# Minibinder design against a Lupinus knottin

Target, a knottin (scorpion toxin fold) from Lupinus: MAEAFVKKMTLFIVVTLLVWKIQPAECNALNYPLSPCSQPDCMDNCKRILRELYIIGFCANISSCICIYI

Starting binder, 92 residues: SPDKVEKLIDILKSSPDGKEFLKIFAEGLKNGESPEEIAKKLVSPKYEEVVQKAFDEVAKEDGEGPFEILAEILNNDEVFDRFFDLIYEVLN

Structure prediction before any mutation:
């Protein structure tokens, strides 16, 4: 679980900076408690909460969903 | 689909800078480095063109944008597992 978070966060940071030239400060993060956290549920909740501001959602661990938005 | 990430890794492996990028990523994970520590080494002008080109090339083939490729890796467990399996293979 913790290793998966490191993989996902690192990939997100690197690709957004190298591919889209988006600074981390231009994005915001929201911790959404979700237990159990599954990828589809996290994404669906992030989309529902953030609507047009939504970028992506992923589980930080079994009980936490991270929503990224602008 | 796993096919997209296999192609993405193949494109990166086709150049010295792409190979170096993948190696640094894999070694960082293996050594237990934080996302910030790994990203500092990977976010470099040295890798910008090769990584951007690889994502654009794969996206162009299926009519998707590079963002959709990233989202699939992060959201699909099968694609995620395959992508990182391929990254670790670079260390062999």
């Amino acid at each position: 679980m913790a290793e998966a978070f490191v993989k996902k966060m690192t990939l997100f940071i690197v690709v957004t900076l190298l591919v889209w030239k988006i600074q981390p400060a231009e994005c915001n993060a929201l911790n959404y408690p979700l237990s159990p956290c599954s990828q589809p549920d996290c994404m669906d909740n992030c989309k529902r909460i953030l609507r047009e501001l939504y970028i992506i959602g992923f589980c930080a661990n079994i009980s936490s969903c991270i929503c990224i938005y602008i | 689909s796993p096919d997209k990430v296999e192609k993405l890794i193949d494109i990166l492996k086709s150049s010295p800078d792409g190979k170096e990028f993948l190696k640094i990523f894999a070694e960082g994970l293996k050594n237990g480095e934080s996302p910030e520590e790994i990203a500092k080494k990977l976010v470099s002008p040295k890798y910008e063109e090769v990584v951007q080109k690889a994502f654009d090339e794969v996206a162009k083939e299926d009519g998707e944008g590079p963002f959709e490729i990233l989202a699939e890796i992060l959201n699909n467990d099968e694609v995620f597992d395959r992508f990182f399996d391929l990254i670790y293979e670079v260390l062999n």

The site centred on a largely hydrophobic target helix, with K7 and K8 near one end, L11, V14, V15 and L18 along its length, and W20 and K21 at the other end. Beside it lay target Q39 and a strand carrying I55 and I56. All structures and binding effects here came from computation, not measurement.

Each round applied several replacements to the incumbent, the best binder up to that point. Replaced residues are always the binder's, and the residues they touch are the target's.

## Around target V15, L18 and K21

Round 1 made V43D, E48R and Q52M. V43 had touched target V14 and L17, E48 had lain against L18 and formed a salt bridge with K21, and Q52 had grazed L18 and V19. What this trio did, basically, was boost predicted binding greatly, and it became the incumbent. D43 kept L17, M52 grazed L18, and R48 hydrogen-bonded to the L18 backbone. That bond and a closer fit of binder F21 and F25 may have outweighed placing a positive charge near K21.

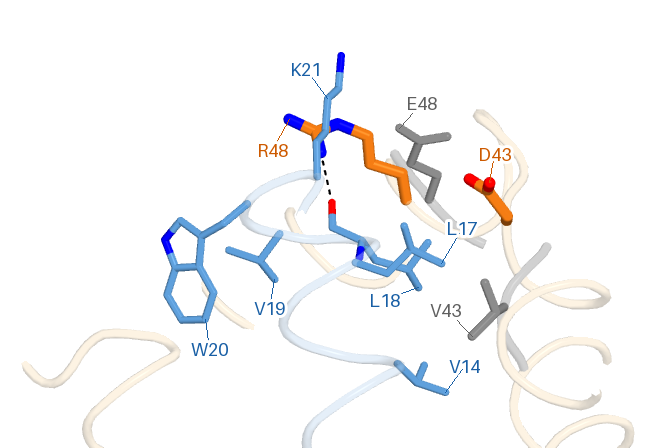
E48R and V43D near target V14, L17, L18 and K21, with old side chains gray, new ones orange and target residues blue. Dashes in these pictures mark polar contacts in a single prediction; the description keeps to bonds found in a majority of the models.

Round 2 tried F55W, A71M and F84M. F55 had rested on target V15 and V19, A71 had skimmed I56, and F84 had covered K7 and L11. With these, the binder was expected to bind far less tightly. No reliable pose emerged, so the cause was unclear, though tryptophan may have been too bulky beside the valines.

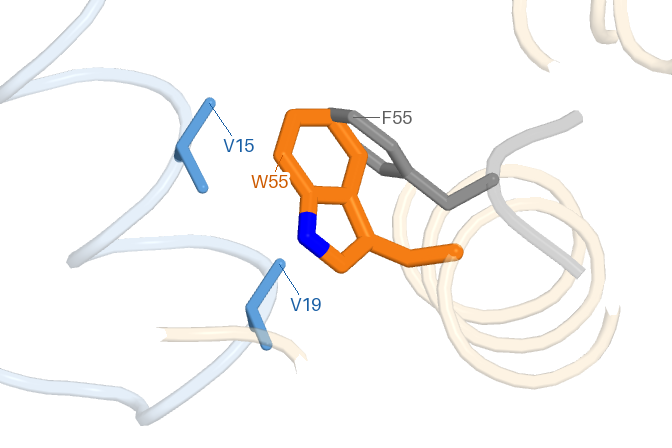
F55W beside target V15 and V19.

Round 3 combined E49K, F55W and N75S. E49 had no lasting contact, F55 sat on the same valines, and N75 had touched target Q39 and F58 and hydrogen-bonded to the G57 backbone. The prediction flagged this set as much looser than the incumbent. W55 kept only V15, while S75 touched Q39 and C59 without the hydrogen bond. F55W, shared with round 2, was a plausible culprit.

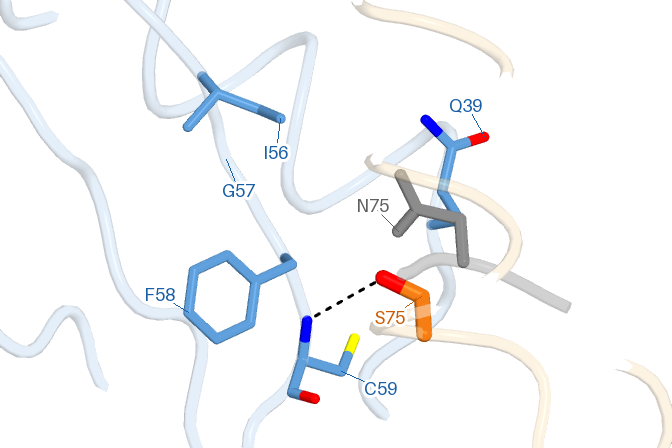
N75S near target Q39, G57, F58 and C59.

Round 4 introduced R48L, V51F and F84R. R48 had held the target L18 backbone, V51 its side chain, and F84 both K7 and L11. The effect was a sharp fall in predicted binding, with no dependable pose. Leucine could not supply arginine's hydrogen bond, phenylalanine may have crowded L18, and R84 would have brought positive charge toward K7.

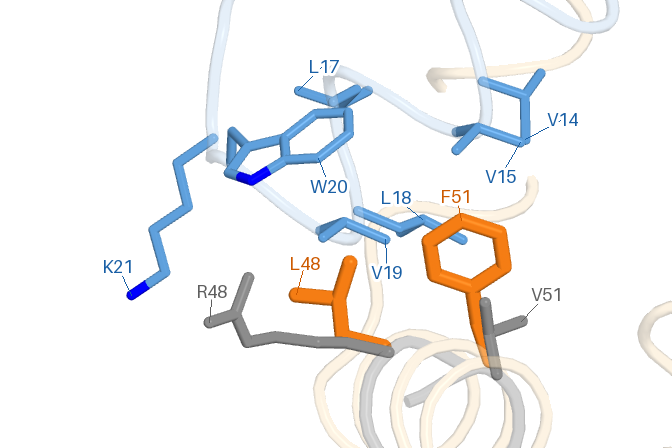
R48L and V51F near target L18 and K21, laid onto the incumbent's pose.

## Along the helix from target K7

Round 5 made F25L, F55M and F84D. F25 had spanned target T10, L11 and V14, F55 the V15 and V19 pair, and F84 K7 and L11. This binder was expected to hold far more weakly, and its placement was uncertain. Removing three aromatic rings probably stripped too much hydrophobic cover from the helix.

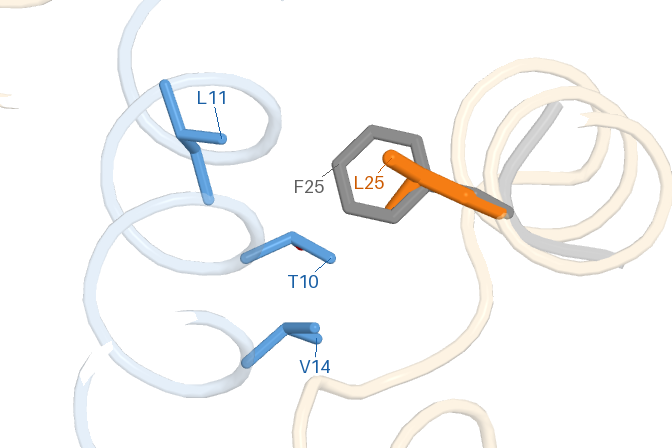
F25L against target T10, L11 and V14, laid onto the incumbent's pose.

Round 6 tried L29E, P35L and A39V. L29 had touched target K7 and T10, P35 had met M9 and T10, and A39 had brushed I13, V14, L17 and P24. The set was flagged as probably much looser, without a credible pose. Glutamate may have suited the nonpolar packing poorly despite the nearby lysine, or the larger side chains may not have fitted.

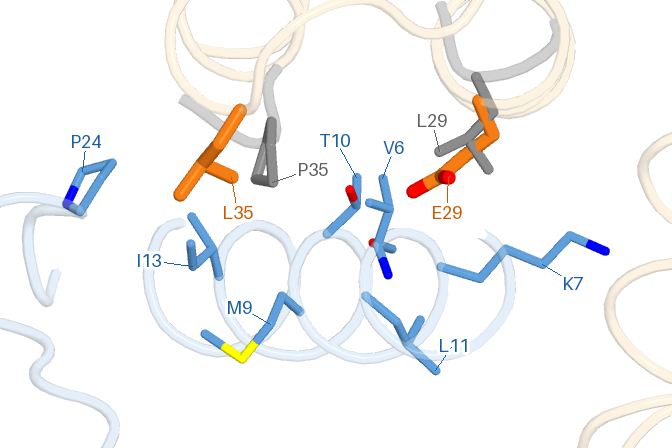
P35L and L29E near target K7, M9 and T10, laid onto the incumbent's pose.

Round 7 combined P2K, R48H and F80L. P2 lay off the interface, R48 bonded to target L18, and F80 had reached A4, K7 and K8. Together they reduced predicted binding heavily. H48 preserved the backbone bond, but L80 touched only K8, and binder L29 and Y88 lost K7. Thinner packing around K7 may explain the loss, which a new salt bridge from binder D77 to K8 did not offset.

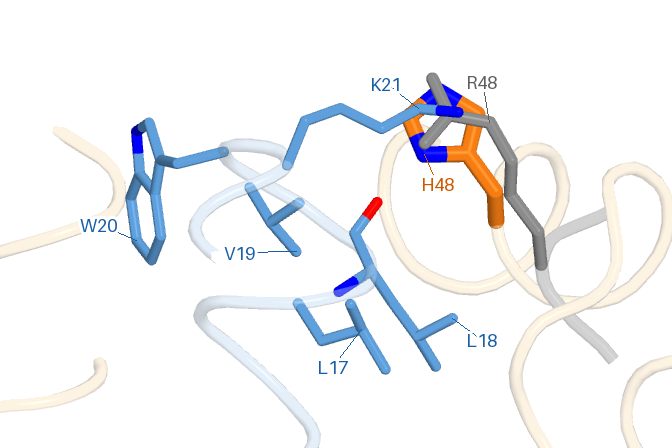
R48H beside target L18 and K21.

Round 8 introduced L29Y, R48A and P66F. L29 had met target K7 and T10, R48 had met L18 and K21, and P66 had lain on V19 and W20. Much weaker binding was expected, and no pose could be trusted. Alanine gave up the hydrogen bond, while either new ring could have crowded the helix.

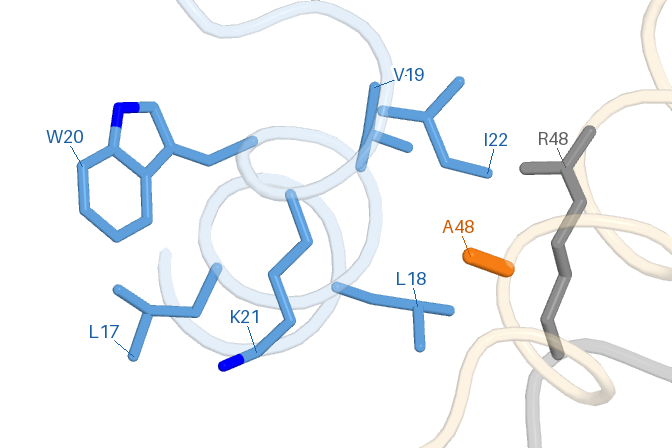
R48A near target L18 and K21.

Round 9 made L29M, A39Q and F80W. L29 had contacted target K7 and T10, A39 had skimmed the I13 side of the helix, and F80 had covered A4, K7 and K8. The model flagged this variant as far looser and could not place it reliably. Added bulk at 39 or 80 was a possible reason.

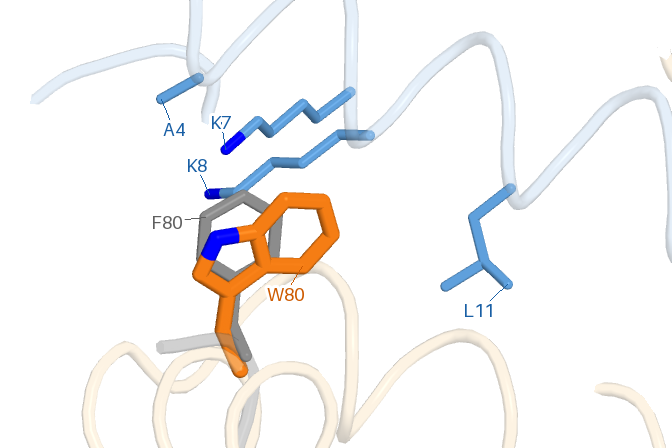
F80W near target A4, K7, K8 and L11.

## Between the helix and the strand

Round 10 tried D43N, L74R and F84W. D43 had touched target L17, L74 had met K8 and F58 with a backbone hydrogen bond to K8, and F84 had covered K7 and L11. These cut predicted binding steeply and left no convincing pose. Repulsion between R74 and K8 may have contributed.

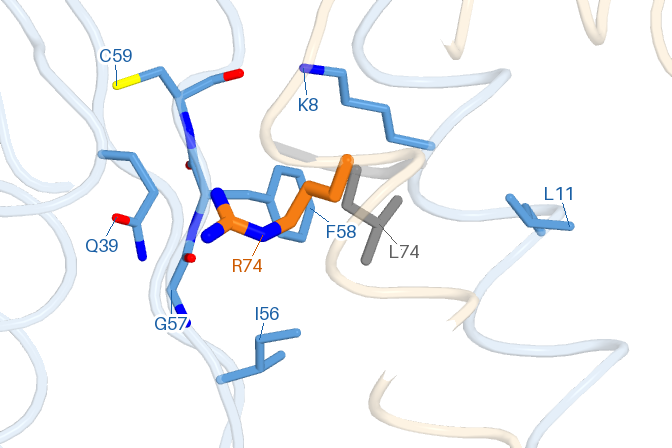
L74R near target K8 and F58, laid onto the incumbent's pose.

Round 11 combined P2N, A71M and N75S. P2 had no steady partner, A71 had only grazed target I56, and N75 had engaged Q39, G57 and F58. With these, the binder was expected to bind more tightly, and it became the incumbent. N2 stayed clear, M71 reached F12, I55 and I56, and S75 met M43, while binder L74 gained L11, F12 and I56. Methionine plausibly filled hydrophobic space that alanine had left open. A71M and N75S had each appeared in a losing set alongside F55W, adding to the suspicion of that tryptophan.

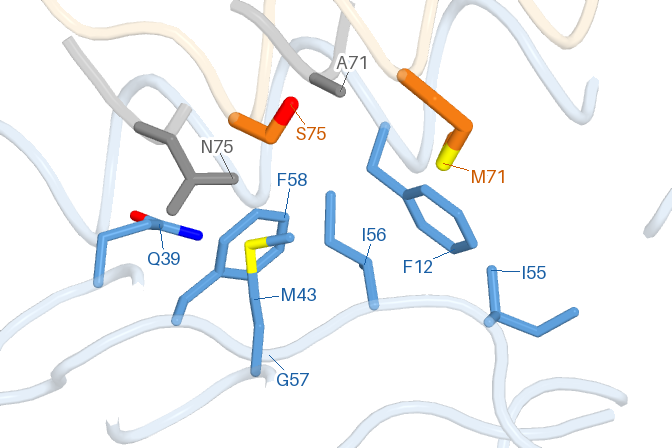
N75S and A71M near target F12, Q39, M43, I55 and I56.

## The two ends of the helix

Round 12 introduced F55W, F84M and Y88D. F55 by then touched just target V15, F84 covered K7 and L11, and Y88 leaned on K7. The prediction marked this set as far looser. W55 kept V15, M84 kept only K7, and D88 made no lasting contact. Reduced cover over K7 and L11 may have added to any cost of the tryptophan.

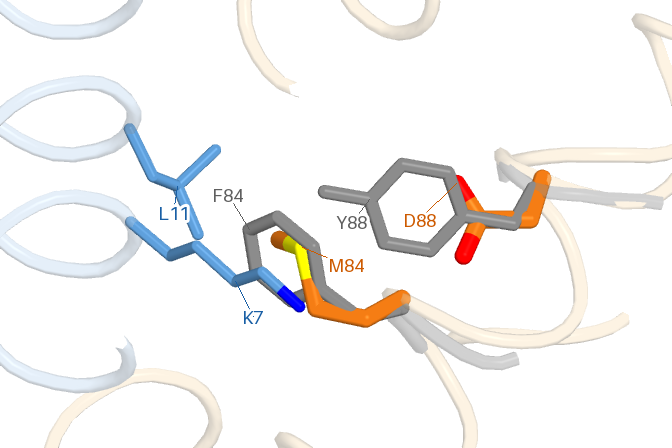
F84M and Y88D near target K7 and L11.

Round 13 made D3E, F55W and F84M. D3 lay off the interface, while F55 still met target V15 and F84 met K7 and L11. The result was again a large drop in predicted binding, with no reliable pose. Since Y88 was intact, its removal was not needed for such a drop.

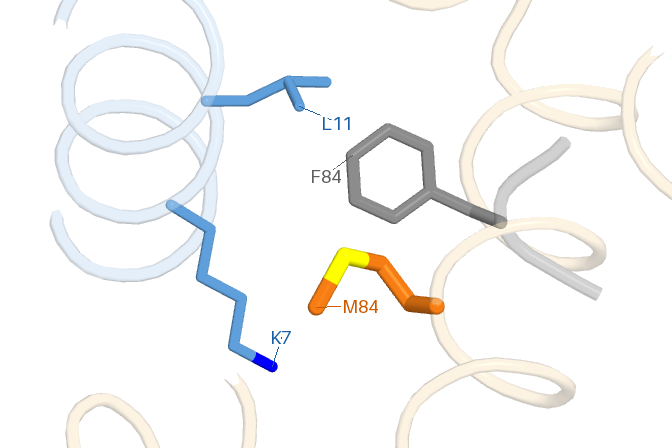
F84M beside target K7 and L11.

Round 14 tried A39H, D43W and M52L. A39 had brushed target I13, V14 and L17, D43 had touched L17, and M52 had settled on V19. This binder was expected to bind far less tightly, and its pose was unresolved. Two new rings near L17 may have needed more room than was available.

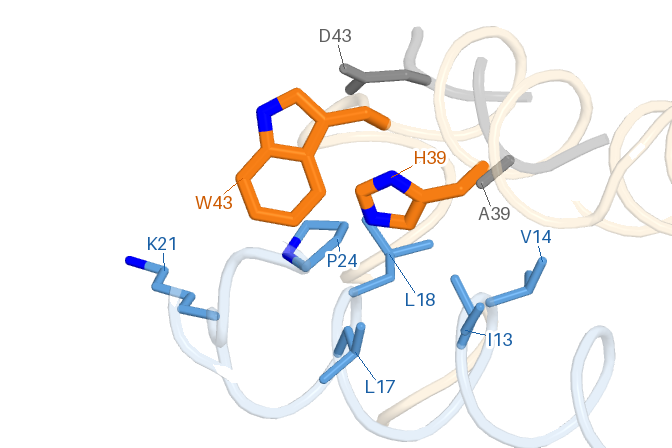
A39H and D43W near target I13, V14 and L17.

Round 15 combined D62N, E64K and F84M. Neither D62 nor E64 had a steady contact, and F84 lay on target K7 and L11. The set was flagged as probably tighter and became the incumbent. N62 and K64 stayed off the target and M84 kept K7, while binder F80 picked up L11 and D77 reached Q39. These shifts did not clearly explain the gain, as other contacts were lost. F84M was evidently acceptable here, which pointed further toward F55W in rounds 2, 12 and 13.

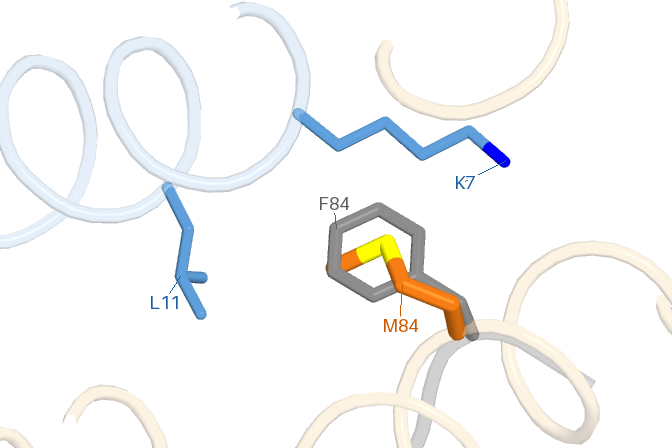
F84M next to target K7 and L11.

## Target L11 and its surroundings

Round 16 introduced A39S, L74W and F80I. A39 had skimmed target I13, V14 and L17, L74 had nestled among K8, L11, F12 and F58, and F80 had covered K7, K8 and L11. These lowered predicted binding greatly, leaving no trustworthy pose. Tryptophan may have overfilled the space at 74, while isoleucine lacked the broad face of F80.

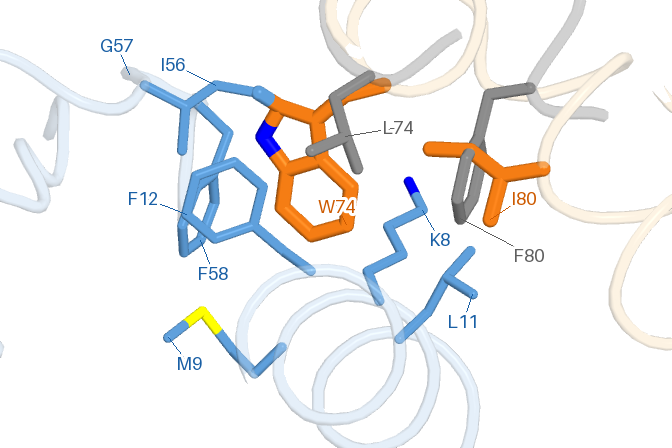
L74W and F80I near target K8, L11, F12 and F58.

Round 17 made L70D, F80Y and Y88F. L70 had touched target L11 and V15, F80 had met K7, K8 and L11, and Y88 had met K7. Far weaker binding was expected, and the binder could not be placed with confidence. Burying aspartate against hydrophobic side chains seemed the likeliest cause.

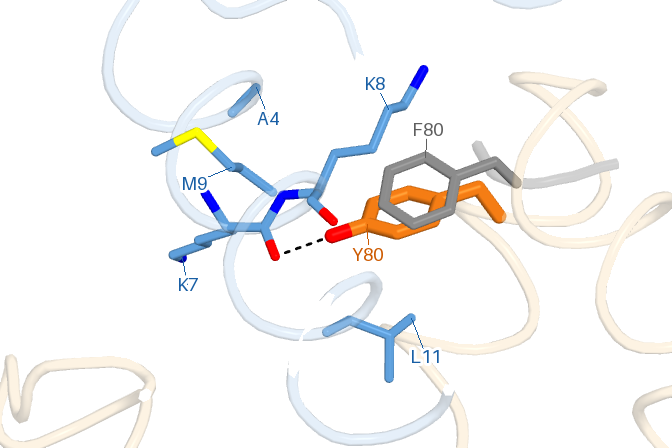
F80Y near target K7, K8 and L11.

Round 18 tried D43V, M52F and S75H. D43 had touched target L17, M52 had touched V19, and S75 had touched M43. The model flagged this variant as much looser, with no dependable pose. The rings at 52 and 75 may have crowded their partners, though a cost from restoring V43 could not be excluded.

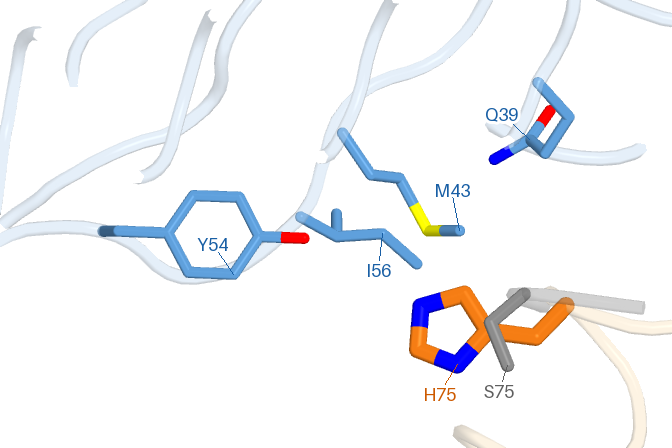
S75H near target Q39 and M43.

## The whole interface

The best design came from round 15 and carried P2N, V43D, E48R, Q52M, D62N, E64K, A71M, N75S and F84M. It had a confidently modelled interface and was predicted to bind far more tightly than the start.

Final binder: SNDKVEKLIDILKSSPDGKEFLKIFAEGLKNGESPEEIAKKLDSPKYREVVMKAFDEVAKENGKGPFEILMEILSNDEVFDRFMDLIYEVLN

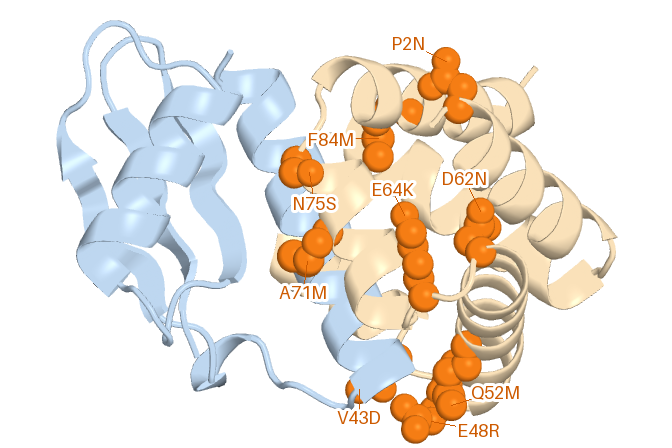
The final complex, target pale blue and binder pale orange, with side chains that differ from the start as orange spheres.

The predictions favored close hydrophobic packing along the target helix. Binder F21, F25, L70 and F83 covered target L11, V14, V15 and L18, with F55 on V15 and P66 and F67 on W20. Binder M71 and L74 bridged toward the strand, beside a small serine at 75. Target K7 and K8 were best met by nonpolar packing from binder L29, F80, M84 and Y88, plus a salt bridge from D77. At the other end, the favored binder had D43 beside L17, M52 on V19, and R48 donating a hydrogen bond to the L18 backbone.

The predictions most consistently disfavored sets containing F55W. They also went against sets that replaced F80, added bulk at 39 or 74, or put charge at 70, 74 or 84. No replacement was tested alone, so each of these preferences remains an inference.